# Nanobody variants against a Patella glutathione transferase

The target is glutathione transferase from Patella, possibly a single domain of it: MGKKYVYHYFNVKGRGETPRLLFAAAGVEYKDDRVEFSDWPKVKGTTPLGALPYLEVDGQKIPESVAIARYLANEFGLVGKSNLDKAKIDVLIDQMIATRESMVAIKYEKDEAKKAELMKKFNEEQIPKCFGYIEKTLSENSSGFLVGNQVTWGDLALIDLDGMLINFETSTNLDKFPKVVAHRKKVEALPRISTYLKNRPVTPF

The starting nanobody, numbered sequentially and not by an antibody scheme: QLQLVESGGGLVQAGGSMRLSCAASRNIFSYVTGWHRQAPGKQRELVAKIVSSKTGYADSVKGRFTISRDNTKNTVYLQMNSLKVEDTAVYYCAAFEFSELKFYWGQGTQVTVSS

Structure prediction before any mutation:
């Protein structure tokens, strides 16, 4: 008898999509509680930190999207095989977090000229730093995954991030990173991931 | 409160063109702005979005629909070409204010494509 999982986030991908990809990759059932933004004022007081996402595991609440993703990755064995593998994944996760925080700063900027300046700097500095490292990591691993020879939560976090970057968020062109492009196709083709992506709600971000 | 008002819908024959307009009560260019549609018996789906001058489209409309905006009129447009019967839906203008975590929706405009 497995644990009962209820995952709470808004009805968008946002900061909350990597945990959903983890559930899909593992084939683990959960309640995907998608909170409408109009309901947020009523729901906020029920959350551990006044924020989403949070995960319930047999009623115990775990906030923070990255903590949730790491918890699920360990539960589902999507963390590689050694402590060194876990550290290698954590390096990649930390770089992806830095990139996401820069992207969030761009989203919050209301001045269009400043926003364009931030976007230019992001694409010229942060993207080459993060994705240059990821490209090198993929080039050094013949499996086509980031770490080891099986999918890990690093791979799932990457397709979440690069999907946002490609599809509407920052005008980012990832064609300079052909291993990243190929990696996305490989991970999206995993049967449980492919099924999830076809069936998930279409959301603006 | 931001208000969004759609116009331009109606009846059109397959293969035809139509332009939808969404007038905003104030400047919305810092918002994630888009057009969604809901066909009878279907869930509402994102059709097109515009964010910081970058546009994006659902696969079903790519190459046929174009989203644009006019900063001086606080207006977002959806140009729909080569319309198909499958494009029949109520079309909603939406804007998301990230700092408030809030969607604003128009009341919708009906587009009917006849064969």
């Amino acid at each position: 008898m497995g644990k009962k999982y209820v995952y709470h986030y808004f009805n968008v991908k946002g900061r909350g999509e990597t945990p959903r990809l983890l559930f899909a990759a593992a084939g683990v059932e959960y309640k995907d509680d998608r909170v409408e933004f109009s309901d947020w004022p009523k729901v906020k007081g029920t959350t551990p930190l006044g924020a989403l996402p949070y995960l319930e595991v047999d009623g115990q609440k775990i906030p923070e999207s990255v903590a949730i993703a790491r918890y699920l990755a360990n539960e589902f064995g999507l963390v590689g095989k050694s402590n060194l593998d876990k550290a290698k994944i954590d390096v990649l996760i930390d770089q992806m977090i830095a990139t996401r925080e820069s992207m969030v700063a761009i989203k919050y900027e209301k001045d269009e000229a400043k926003k364009a300046e931030l976007m230019k700097k992001f694409n010229e500095e942060q993207i080459p730093k993060c994705f240059g490292y990821i490209e090198k990591t993929l080039s050094e691993n013949s499996s086509g995954f980031l770490v080891g020879n099986q999918v890990t939560w690093g791979d799932l976090a990457l397709i979440d991030l690069d999907g946002m970057l490609i599809n509407f968020e920052t005008s980012t062109n990832l064609d300079k990173f052909p291993k990243v492009v190929a990696h996305r196709k490989k991970v999206e083709a995993l049967p449980r991931i492919s099924t999830y992506l076809k069936n998930r709600p279409v959301t603006p971000f | 409160q931001l208000q969004l008002v759609e116009s331009g819908g109606g009846l059109v024959q397959a293969g035809g063109s139509m332009r939808l307009s969404c007038a905003a009560s104030r400047n919305i260019f810092s918002y994630v702005t888009g057009w969604h549609r809901q066909a009878p018996g279907k869930q509402r789906e994102l059709v097109a979005k515009i964010v910081s001058s970058k546009t994006g489209y659902a696969d079903s409309v790519k190459g046929r629909f174009t989203i644009s905006r006019d900063n001086t009129k606080n207006t977002v447009y959806l140009q729909m070409n080569s319309l198909k019967v499958e494009d029949t839906a109520v079309y909603y203008c939406a804007a998301f204010e990230f700092s408030e975590l809030k969607f604003y929706w128009g009341q919708g405009t009906q587009v009917t494509v006849s064969s």

Nothing here is measured in a lab: the structures are predicted, and a computed interface score decides each outcome.

Design 1. The binder takes S52L in CDR2, with F98V and K102L in CDR3. Its F98 lies against target K107, Y108 and F205, while S52 and K102 have no steady partner. The result is far inferior by the score, so the starting design remains the incumbent, the best so far. The variant cannot be placed reliably on the target. A small valine probably fails to cover the surface that the phenyl ring did, though the other changes may share the blame.

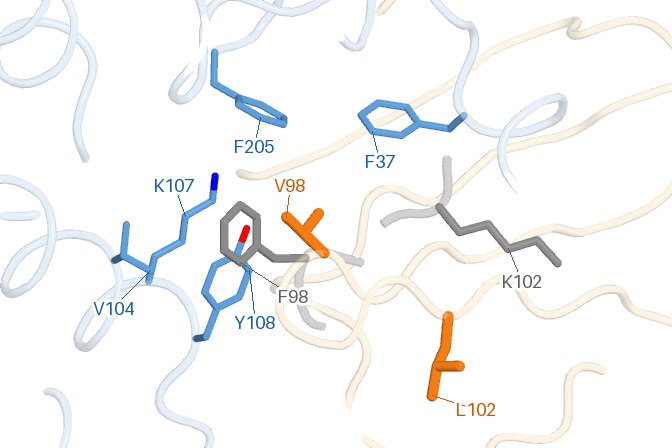
Binder changes F98V and K102L near target K107, Y108 and F205, with old side chains gray, new ones orange and target residues blue. These views use one predicted model apiece and draw its polar contacts as dashes; a bond that most other predictions lack is treated as absent in the text.

Design 2. S99V alters a CDR3 serine that only grazes target Y108 and K110. By the score, this design is far inferior to the incumbent, and no dependable binding geometry emerges. Such light contacts do not explain so large a loss. Perhaps the loop needs a small polar residue here to hold its shape.

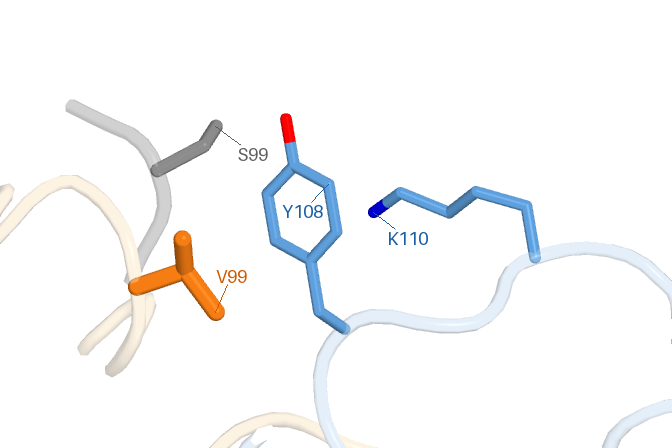
Binder change S99V beside target Y108 and K110.

Design 3. S30G in CDR1 comes with V51Y and S52G in CDR2. Binder S30 brushes target E112 and K115, and the other two make no consistent contact. The combination is far inferior by the score, and its position on the target is uncertain. Two glycines could loosen the loops, or the bulky tyrosine could fit poorly, but this design cannot separate those possibilities.

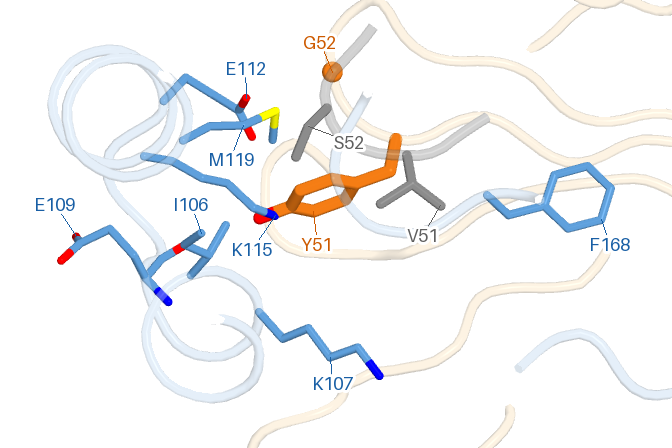
Binder changes V51Y and S52G, laid onto the earlier design's pose, with target E112, K115 and F168.

Design 4. S52G is now made alone, removing a CDR2 side chain that has no regular contact with the target. The design is about level with the incumbent by the score and is not kept. Binder G52 just reaches target E169. Since this glycine is tolerated alone, the loss in design 3 probably comes from S30G, V51Y or the changes acting together.

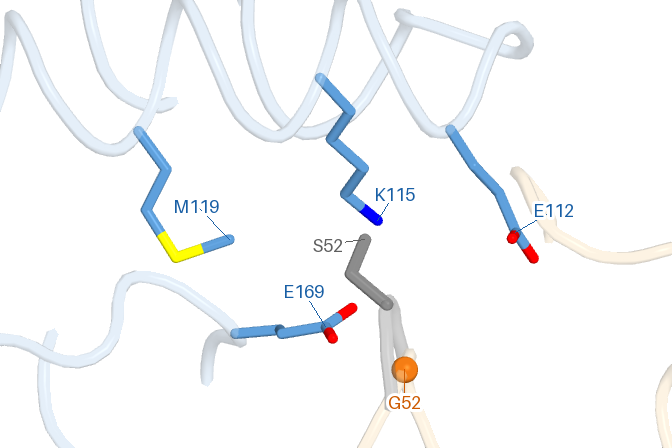
Binder change S52G with target E112, K115, M119 and E169.

Design 5. L101M replaces a CDR3 leucine that rests on target F37. This one is superior by the score and becomes the incumbent. Binder M101 rests on the same ring, so no new partner accounts for the gain. Methionine is unbranched and more flexible than leucine, and in this setting it may settle more comfortably against the aromatic surface.

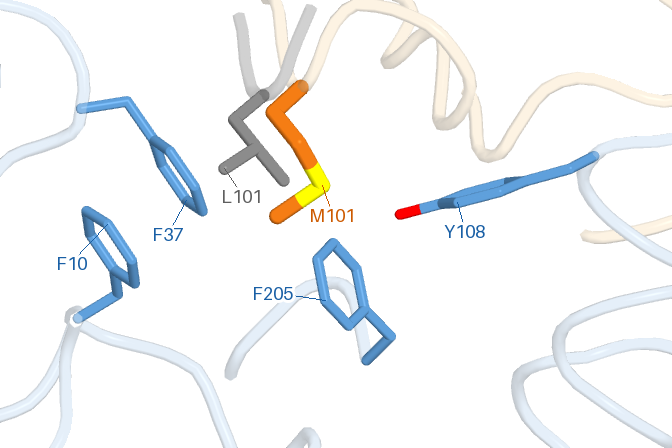
Binder change L101M among target F10, F37, Y108 and F205.

Design 6. F103Y adds a hydroxyl to a CDR3 ring that sits against target F37 and P204. The score rates the design superior, and Y103 is carried forward alongside M101. The tyrosine keeps both partners, while binder F96 picks up target P204 and binder M101 picks up target F205. Binder K49 moves to target V202, giving up its packing and backbone hydrogen bond with target P204. The more polar ring may favor a small shift that seats CDR3 better on the target's C-terminal tail.

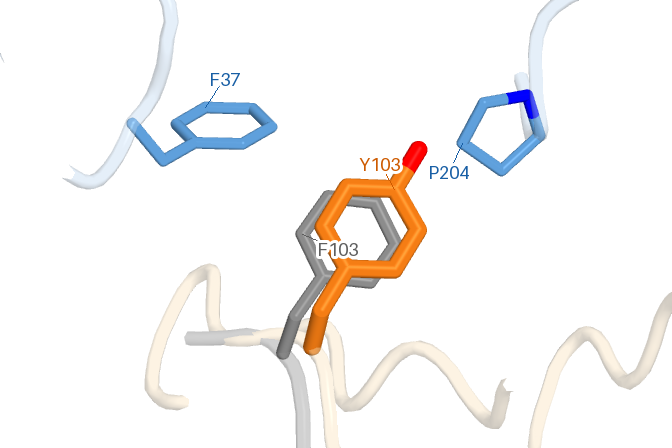
Binder change F103Y next to target F37 and P204.

Design 7. S53R in CDR2 joins F98M and S99P in CDR3. In the incumbent, binder S53 has no lasting contact, F98 leans on target F205, and S99 meets target Y108. The design is inferior by the score and is set aside. Binder R53 finds no partner, M98 touches target K107 and F205, and P99 stays on target Y108. Elsewhere, binder D59 gains target K198 and binder Y103 loses target F37. Losing an aromatic ring while stiffening the backbone with proline may spoil the fit of CDR3.

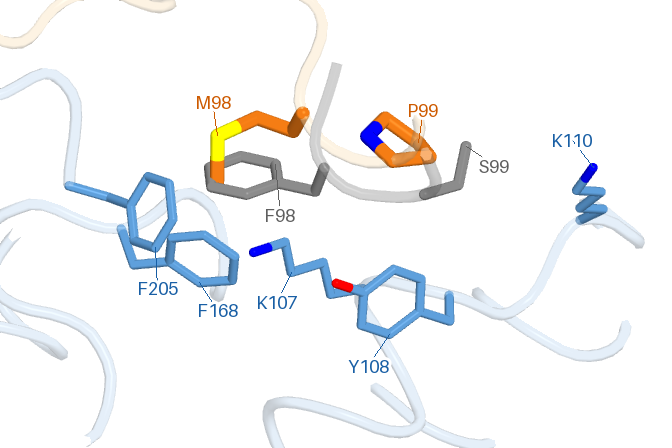
Binder changes F98M and S99P with target K107, Y108 and F205.

Design 8. The changes are V51F and Y57A in CDR2 and F96M in CDR3. Binder V51 lacks a steady contact, Y57 skims target V202, and F96 nestles among target F37, P204 and F205. The outcome is far inferior by the score, with no trustworthy placement of the nanobody. A flat ring suits a site made of phenylalanines and proline, which makes F96M a plausible cause, although it is not tested alone.

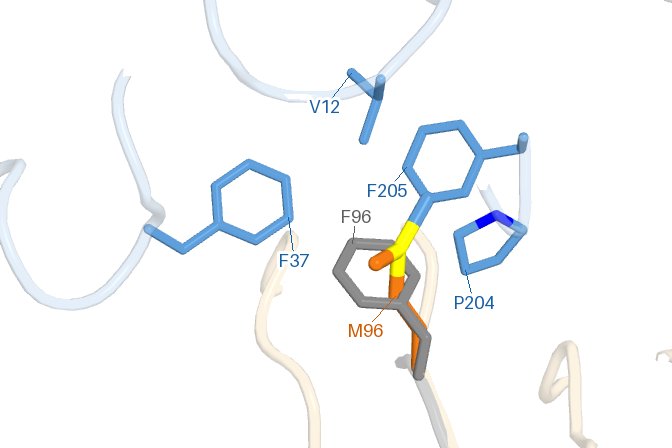
Binder change F96M among target F37, P204 and F205.

Design 9. V51Q and S52G alter two CDR2 residues without steady partners, while M101L restores leucine where methionine lies against target F37 and F205. Superior by the score, this design takes over as the incumbent with all three changes. Binder Q51 now lies against target E169, G52 has no stable contact, and L101 keeps both aromatic partners. Binder D59 in the framework gains target K198, while binder Y103 eases away from target F37. A polar amide should suit a glutamate neighbor better than valine does. Because S52G was neutral earlier and leucine was inferior to methionine, V51Q is the likeliest contributor, but no design isolates it.

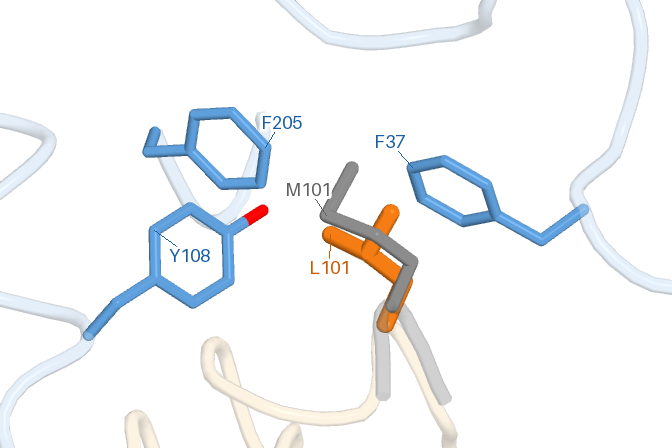
Binder change M101L with target F37, Y108 and F205.

Design 10. K54V in CDR2 accompanies F98M and S99M in CDR3. Binder K54 hydrogen-bonds to the backbone of target I166, F98 contacts target K107, Y108, F168 and F205, and S99 lightly touches target Y108. The score puts this variant far inferior to the incumbent, and the prediction gives no reliable arrangement for the pair. Each change is suspect: valine has no side-chain hydrogen-bond donor, methionine lacks a broad ring face, and position 99 has already proved sensitive.

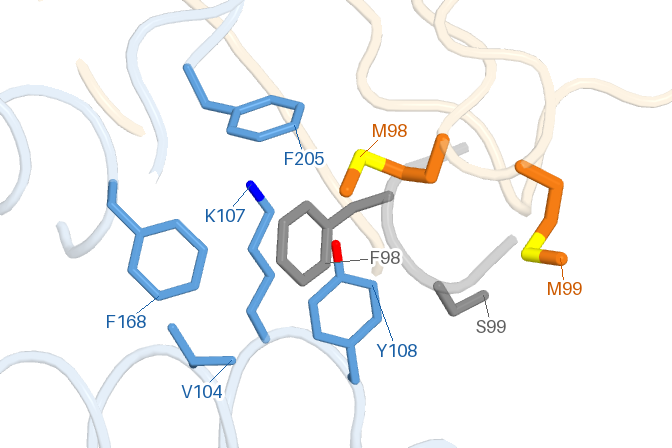
Binder changes F98M and S99M near target K107, Y108, F168 and F205.

Design 11. V32L in CDR1, with F98W and L101F in CDR3, enlarges three hydrophobic side chains. Binder V32 sits on target P204, F98 on target K107, Y108, F168 and F205, and L101 on target F37 and F205. The design comes out inferior by the score. Binder L32 adds target F205 and binder F101 adds target F10, but W98 lacks the contact with target F168. Binder L46 and K49 gain target P204, while K49 loses its hydrogen bond to the backbone of target T203. The extra bulk seems to displace an already close fit, so new contacts need not mean stronger predicted binding.

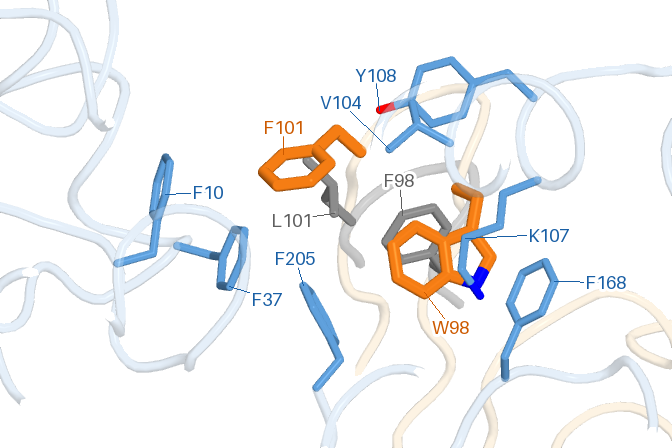
Binder changes F98W and L101F with target F10, F37, Y108, F168 and F205.

Design 12. Q51Y in CDR2 is combined with S99D and L101F in CDR3. Beforehand, binder Q51 meets target E169, S99 grazes target Y108, and L101 lies on target F37 and F205. By the score the result is far inferior. Binder Y51 touches target F168 and E169, and F101 keeps the leucine's partners. Binder D99 forms a salt bridge with target K110, but binder E100 loses its own bridge to that lysine. One ion pair merely replaces another, and the adjacent acids or the larger rings may strain the loops. The contacts alone do not account for the size of the drop.

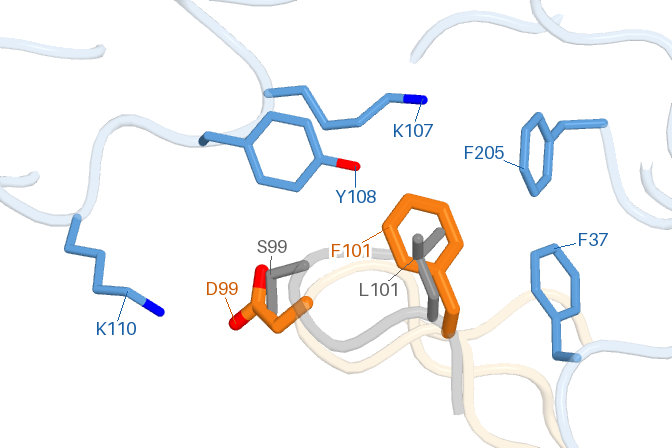
Binder changes L101F and S99D beside target F37, Y108, K110 and F205.

Design 13. Y103F removes the hydroxyl from a CDR3 tyrosine that now only brushes target F37 and P204. This single change is far inferior by the score and leaves the binder without a convincing docked position. Together with design 6, it shows a preference for tyrosine in two different backgrounds. The faint contacts do not say why, but the hydroxyl may help to orient the loop.

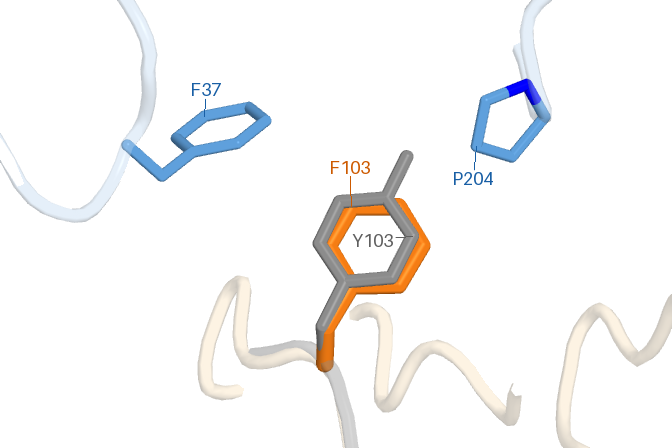
Binder change Y103F with target F37 and P204.

Design 14. V32A trims the CDR1 valine that presses on target P204. The variant is far inferior to the incumbent by the score. Binder A32 scarcely reaches the proline, and binder L101 loses target F205. New packing of binder K54 on target I166 and of binder Y103 on target P204 does not compensate. Valine's methyl groups probably fill a space against the proline ring that alanine leaves open.

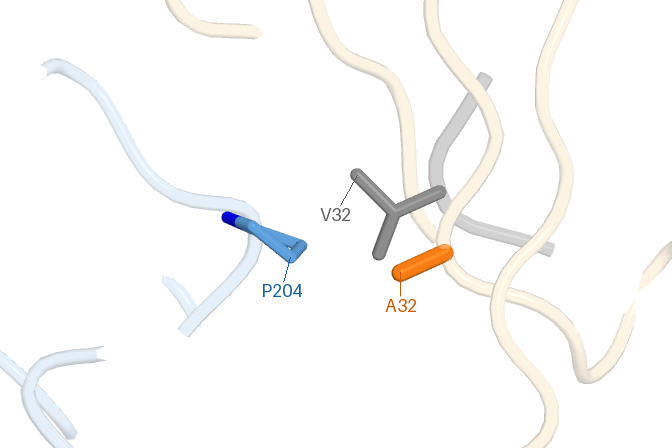
Binder change V32A next to target P204.

Design 15. Q51V and K54R in CDR2 come with Y103F in CDR3. Binder Q51 contacts target E169, K54 hydrogen-bonds to the backbone of target I166, and Y103 skims target F37 and P204. The score judges the design far inferior, and its placement is too uncertain to read contacts from. Y103F caused a large loss alone and could suffice here, so little can be concluded about arginine at 54.

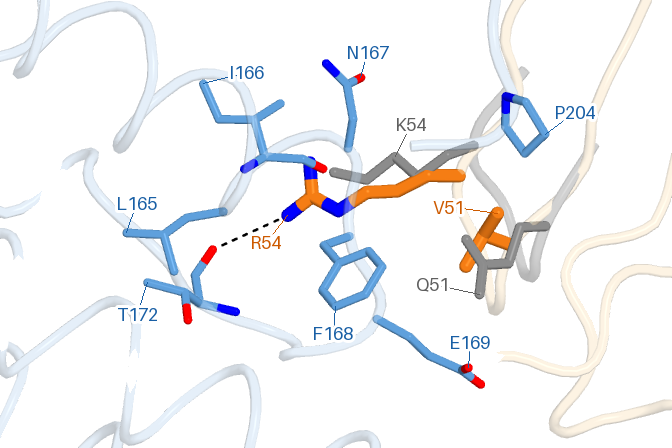
Binder changes K54R and Q51V near target I166, N167, F168 and E169.

The best design overall is design 9, which differs from the start by V51Q, S52G and F103Y. It is far superior to the start by the score, and its interface is predicted with moderate confidence.

Its sequence: QLQLVESGGGLVQAGGSMRLSCAASRNIFSYVTGWHRQAPGKQRELVAKIQGSKTGYADSVKGRFTISRDNTKNTVYLQMNSLKVEDTAVYYCAAFEFSELKYYWGQGTQVTVSS

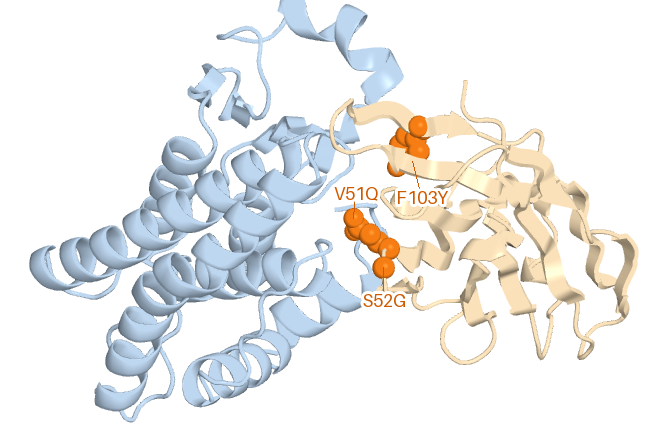
The whole final complex, with the target pale blue, the binder pale orange and the side chains changed by V51Q, S52G and F103Y as orange spheres.

The predictions favor a binder that fits closely around target F37 and the tail from V202 to F205. Binder F96 and L101 cover target F37 and F205, while F98 spans from F205 to target K107, Y108 and F168. Phenylalanine is favored at 96 and 98, although its replacements always come with other changes, and either leucine or methionine serves at 101. Single changes give the firmest evidence, supporting valine over alanine at 32, serine over valine at 99 and tyrosine over phenylalanine at 103.

Around this hydrophobic center, the favored design lays framework L46 along the target's tail and otherwise uses polar side chains. Binder K49 and K54 hydrogen-bond to the backbone of target T203 and I166, respectively. Binder Q51 meets target E169, binder D59 meets target K198, and binder E100 pairs with target K110. The predictions argue against shrinking binder position 32, removing the hydroxyl at 103 or replacing S99. More tentatively, they disfavor aromatic residues at 51 and enlarging several central side chains at once.